Minibinder design against a Rhizobium BON domain protein

The starting design is a 92-residue minibinder that lays its first and third helices against the target, a BON domain-containing protein from an unclassified Rhizobium. Every structure here is computed, and each effect on binding comes from a calculation rather than an experiment.

Target sequence: MFIPLQSPLSLSFPEHVATSAALKCLLAYTYGLEDCRIDAEVSDGGIVLTGSAPCPAAAKMATKIAAEFTSKPVRSLIHVTRPALSDPALYPTFG

Starting binder sequence: PKKKKLSEEELKELLEEVYEFFEDLEDNARKYKGPPGLRKVLDELDEILDFLKELKNQAKDYEELKAQVNAYIKAGQHIKKRIKERIARPAN

Backbone model:
């Protein structure tokens, strides 16, 4: 068993670790994001999302949810693994 | 029932357990897609939110711990909302 103690950063930003875990879990239960693998790096300046999404609309939805959940600026570095040959624009596929 | 008074160290240990709970819950999102599994997740969220409410009270003098607890409470509430919406619609 390994517990990521975040000891190197523990006194600085334990709330950031909590926010990251909470946000990742929220995204995982969000309809339409099931095929994403998103990580959240939380800092005083905001949120950086990394990882992968199957399409641009999923990456955009993840970014929106992160901003709403954290009330912080969100920067997306999410890699779209299926760039838009069949989805050339960020179509709203979110209902 | 919640404990009466917890030390800062005890609170930190409990928050590590909450962290692991949310990691496990994230993994379960790929496993529990239908209503029975989602209802199980709702039950677990109800339990953890009640637990977090007590931790919030215990942690109110510790700014860093309070912030952690608030983040988990907010997440649990949001996740519950999304799960309830999915259960209210047939999983088809």
């Amino acid at each position: 068993m390994f517990i990521p103690l975040q000891s190197p950063l523990s006194l600085s930003f334990p709330e950031h670790v909590a926010t990251s875990a909470a946000l990742k879990c929220l995204l995982a239960y969000t309809y339409g994001l099931e095929d994403c693998r998103i990580d959240a790096e939380v800092s005083d300046g905001g949120i950086v999302l990394t990882g992968s999404a199957p399409c641009p609309a999923a990456a955009k939805m993840a970014t929106k949810i992160a901003a709403e959940f954290t009330s912080k600026p969100v920067r997306s570095l999410i890699h779209v693994t299926r760039p838009a040959l069949s989805d050339p624009a960020l179509y709203p596929t979110f209902g | 029932p919640k404990k009466k008074k917890l030390s800062e160290e005890e609170l930190k240990e409990l928050l590590e357990e909450v962290y692991e709970f949310f990691e496990d819950l994230e993994d379960n999102a790929r496993k529990y897609k239908g209503p029975p599994g989602l209802r199980k997740v709702l039950d677990e969220l109800d339990e953890i939110l009640d637990f977090l409410k007590e931790l919030k009270n215990q942690a109110k003098d510790y700014e860093e711990l309070k912030a952690q607890v608030n983040a988990y409470i907010k997440a649990g509430q949001h996740i519950k909302k999304r799960i309830k919406e999915r259960i209210a619609r047939p999983a088809n």

Residues belong to the binder unless marked as the target's. Y19, F22, L25 and E26 of helix 1 run along target V17, A21, K24 and C25, while helix 3 reaches from target P14 to T30 and also touches target F69. Target Y29 sits among L25, A29, L38, V41, I79 and I83. Each new design is made from, and compared with, the best so far, called the parent.

The first design combines E20K and A29D. E20 has no steady contact, while A29 packs on target A28 and Y29 and makes a backbone hydrogen bond to the latter. Put simply, the pair is predicted to make the binder stick less tightly. D29 keeps the packing but loses the bond, and a carboxylate probably suits these nonpolar neighbours poorly.

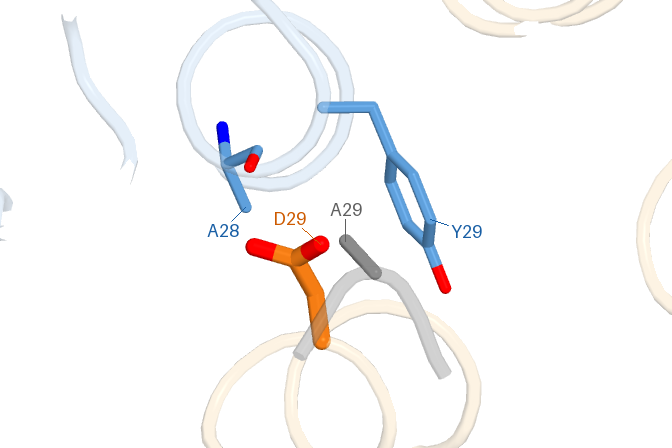
A29D beside target A28 and Y29, with the old side chain in gray, the new one in orange and target residues in blue. Each close-up shows one of several predicted models, with close polar atoms joined by dashes; only those that persist from model to model count as bonds in the text.

Next come V41M, Y72I and R82T. V41 touches target Y29, Y72 target A18, and R82 target L26 and T30. Predicted affinity is similar to the parent's, and the parent stays. The pose shifts: I72 spreads over target A18, T19 and A22, T82 meets target Y29, and M41 only grazes it. Gains along helix 1 may offset lost contacts at A67 and Q68.

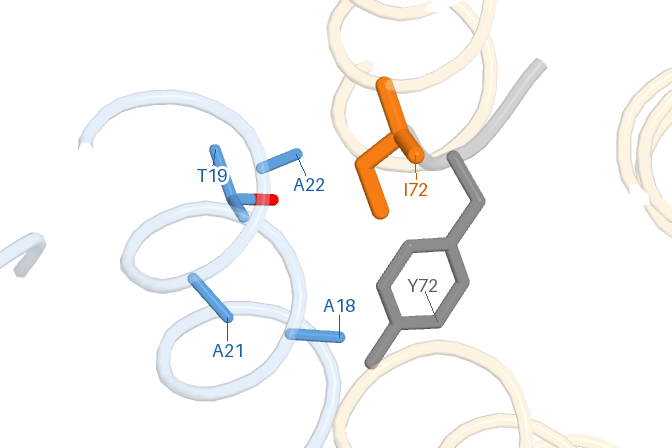
Y72I with target A18, T19, A21 and A22.

E20M and A29L change the non-contacting E20 and the alanine against target A28 and Y29. With both in place, predicted binding is far weaker. No reliable pose emerges, though leucine may simply be too large for position 29.

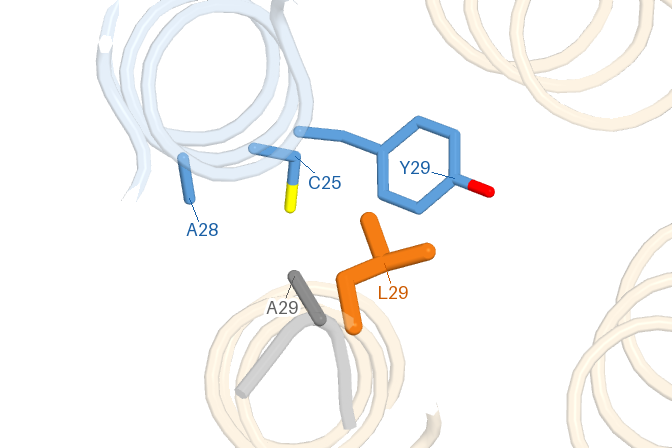
A29L with target C25, A28 and Y29.

V41L and I79Y enlarge two neighbours of target Y29, with I79 also touching target C25 and L26. The binder is expected to stick far less tightly. The model cannot place it with confidence, and crowding around target Y29 is a plausible cause.

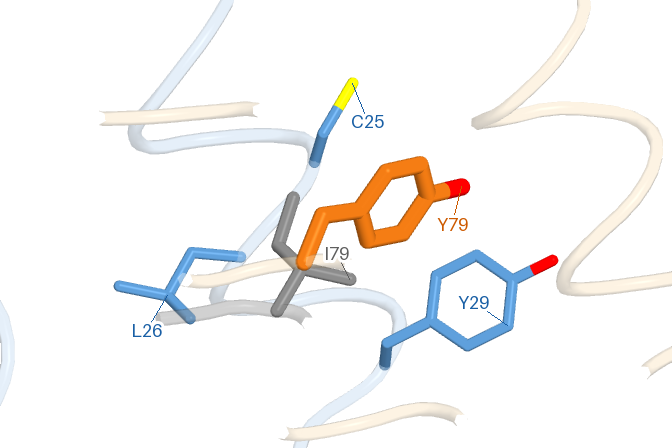
I79Y with target C25, L26 and Y29.

N28F and K33H replace an asparagine that grazes target Y29 and a loop lysine with no steady partner. Computed affinity is similar, so neither is kept. F28 remains marginal, and new contacts from H33 to target E34 and from R30 to target R37 apparently add little.

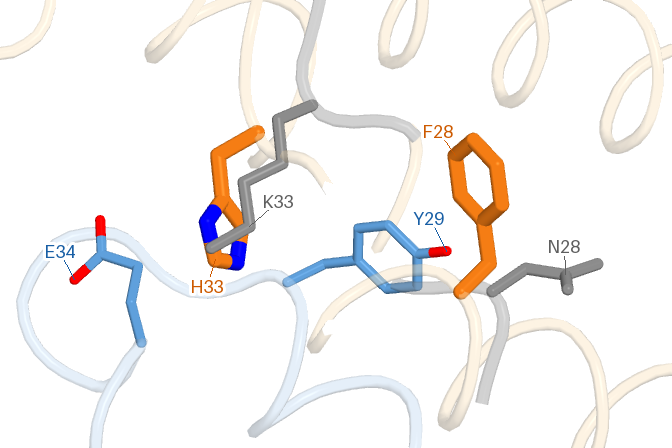
N28F and K33H with target Y29 and E34.

K33R, A75S and R82Q come together. K33 has no steady contact, A75 packs on target A22 and F69, and R82 on target L26 and T30. With these in place, predicted binding is far stronger, and this design becomes the parent. R33 forms a salt bridge with target D35 and a hydrogen bond to the backbone of target E34. S75 keeps the old packing and bonds to the backbone of target A22, while Q82 rests on target T30 and bonds to the backbone of target Y31. E23 also gains a salt bridge with target K24. These well-matched polar contacts probably explain the gain, though no single mutation can be credited.

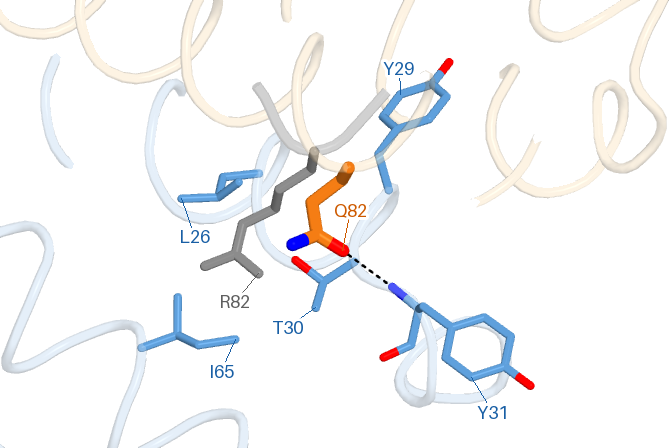
R82Q with target L26, Y29, T30, Y31 and I65.

F22L and Y72R remove the rings lying on target C25 and A18, respectively. Put simply, the modelled binder sticks far less tightly, and it has no dependable pose. Isoleucine was tolerated at 72, so the likelier problems are arginine's charge on a nonpolar patch or the loss of F22.

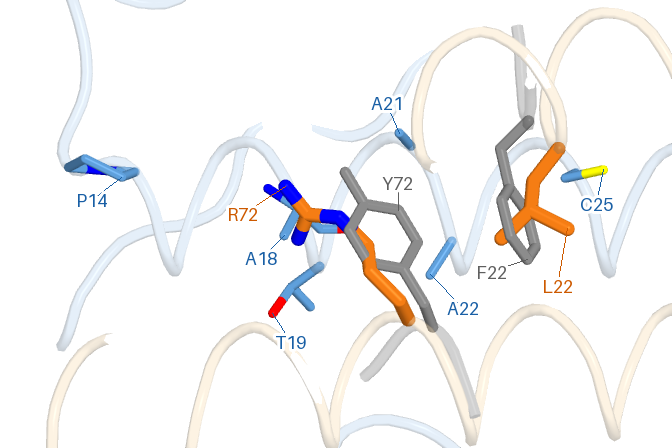
Y72R and F22L, laid onto the parent's pose, with target P14, A18, T19, A21, A22 and C25.

In the design with A71I and I79T, the old alanine only brushes target T19, A22 and F69, and the old isoleucine packs on target C25, L26 and Y29. Predicted affinity is higher, making this the new parent. I71 reaches target E15 and A18, T79 retains only target Y29, and R86 gains contact with target E34. Filling spare room at 71 may be what helps, but the two effects are not separated.

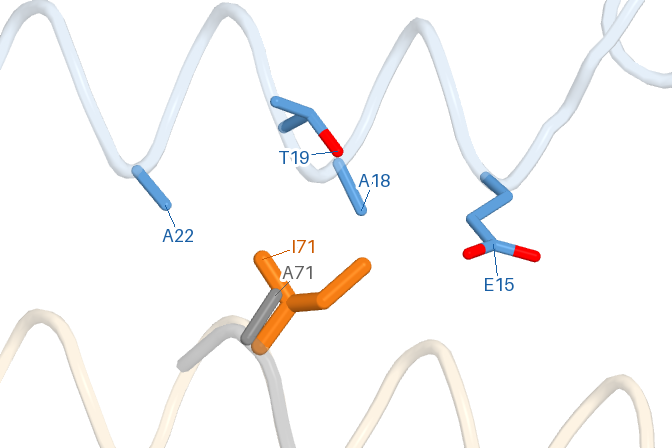
A71I with target E15, A18, T19 and A22.

E13Q alters a residue without a steady contact, and V41T one that packs on target Y29. With both in place, predicted binding is about the same, and the parent stays. T41 adds a hydrogen bond to target Y29, perhaps balanced by packing lost at L25 and E26.

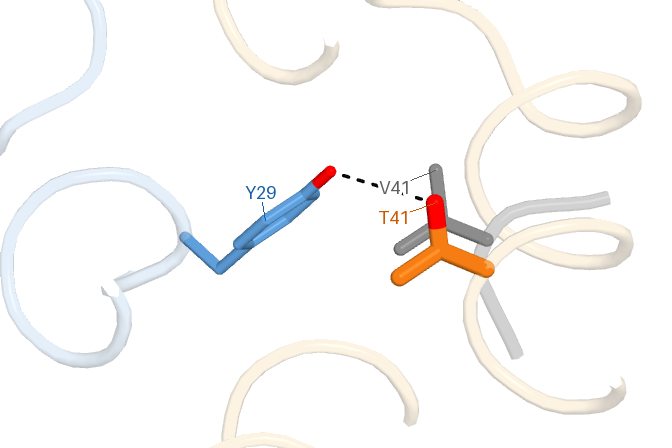
V41T with target Y29.

F22A and R86Y follow. F22 lies on target C25, while R86 bonds to the backbone of target Y29, packs on target Y31 and forms a salt bridge with target E34. The binder is predicted to stick far less tightly. No trustworthy pose results, and losing either the ring or the charge could be responsible.

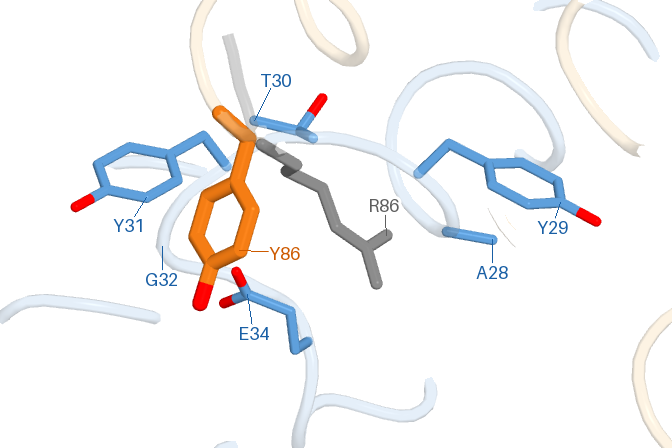
R86Y, laid onto the parent's pose, with target A28, Y29, T30, Y31, G32 and E34.

L38S and R86F replace a leucine on target Y29 and that same arginine. Computed affinity is far lower. S38 has no steady contact and F86 touches only target Y31, so nonpolar packing, a hydrogen bond and a salt bridge disappear together, which likely accounts for the drop.

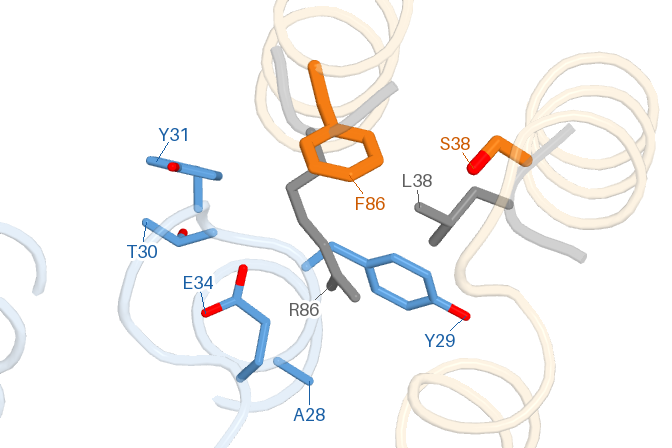
R86F and L38S with target A28, Y29, T30, Y31 and E34.

Q68W and R89V change a residue on target P14 and A18 and another on target Y31. With these in place, predicted binding is weaker. Both keep their partners, and although E26 loses target C25, the contacts offer no clear explanation.

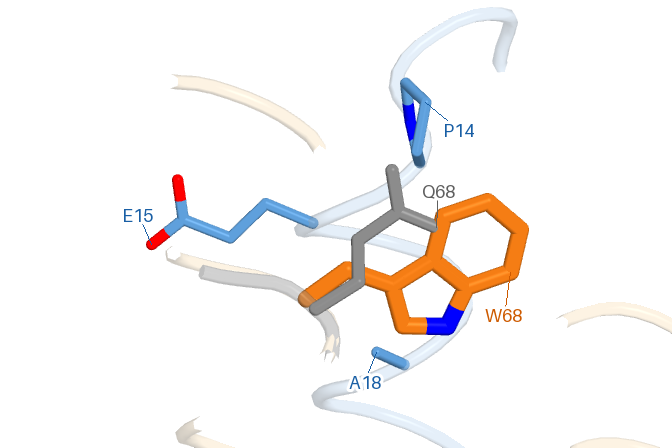
Q68W with target P14, E15 and A18.

F22Y and L38A alter the residues on target C25 and Y29, respectively. Put simply, the binder is expected to stick far less tightly. The pose shifts, Y22 moves to target V17, A18 and A21, and L25 loses target Y29, though A38 still touches it. The added hydroxyl or the shorter side chain at 38 may unseat helix 1.

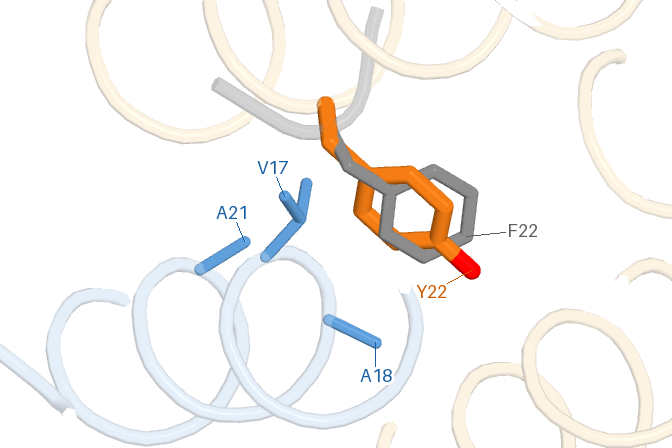
F22Y with target V17, A18 and A21, with the parent laid onto the new pose.

E16R, I83T and R89A affect a non-contacting glutamate, an isoleucine on target Y29 and an arginine on target Y31. Predicted affinity is similar, and the parent is retained. T83 only grazes target Y29 and A89 still meets target Y31, suggesting that neither original side chain is essential.

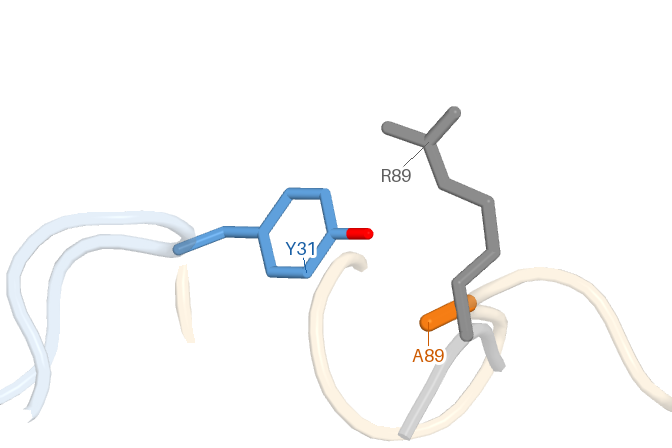
R89A with target Y31.

E9K, A29L and A67D are combined. E9 has no steady contact, A29 packs on target A28 and Y29, and A67 brushes target E15. With these in place, predicted binding is far weaker. L29 keeps its partners, but R33 loses its hydrogen bond and salt bridge, as though the extra bulk displaces the nearby loop. D67 makes no steady contact and may be repelled by target E15.

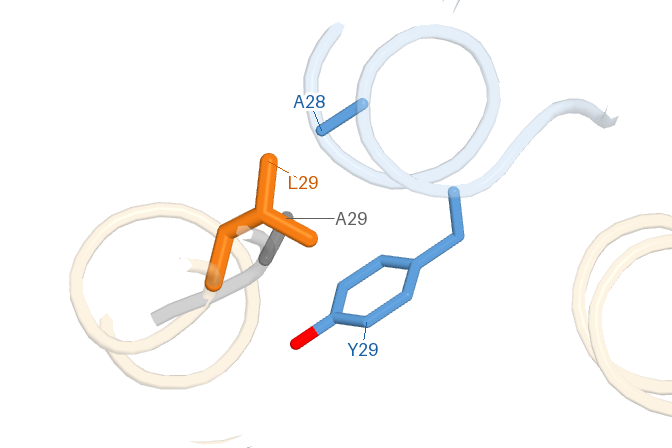
A29L with target A28 and Y29.

L38M, S75V and Q82D change a leucine on target Y29 and the residues bonded to the backbone of target A22 and Y31. The modelled binder sticks far less tightly. M38 loses its contact, V75 adds packing on target L26 but has no hydroxyl to bond with, and D82 is barely in contact. Losing both hydrogen bonds probably contributes.

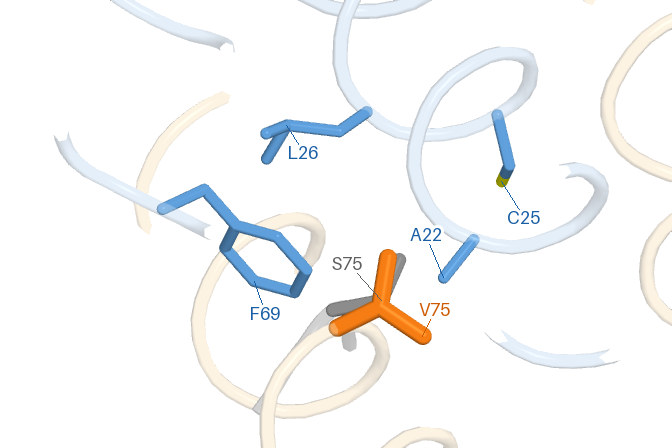
S75V with target A22, C25, L26 and F69.

The best design overall carries K33R, A71I, A75S, I79T and R82Q. It has a confidently modelled interface and is predicted to bind far more strongly than the starting design.

Final binder sequence: PKKKKLSEEELKELLEEVYEFFEDLEDNARKYRGPPGLRKVLDELDEILDFLKELKNQAKDYEELKAQVNIYIKSGQHTKKQIKERIARPAN

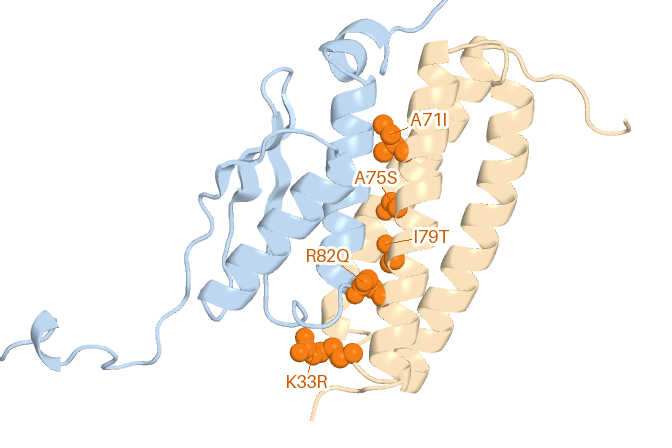
The whole final complex, with the target in pale blue, the binder in pale orange and side chains that differ from the start as orange spheres.

The predictions favor a snug, largely nonpolar fit around target C25 and Y29, with phenylalanine at 22, leucine at 38 and a small residue at 29. Every design that changes one of these fares worse, although always alongside other mutations. Isoleucine at 71 and an uncharged residue at 72 suit the patch around target A18, while threonine is acceptable at 41, 79 and 83.

Around that core, the predictions favor polar side chains with definite partners: arginines at 33 and 86 for target D35 and E34, and serine at 75 and glutamine at 82 for the target's backbone. They argue against bulk at 29 or 79, aspartate at 29 or 82, and an aromatic ring in place of R86.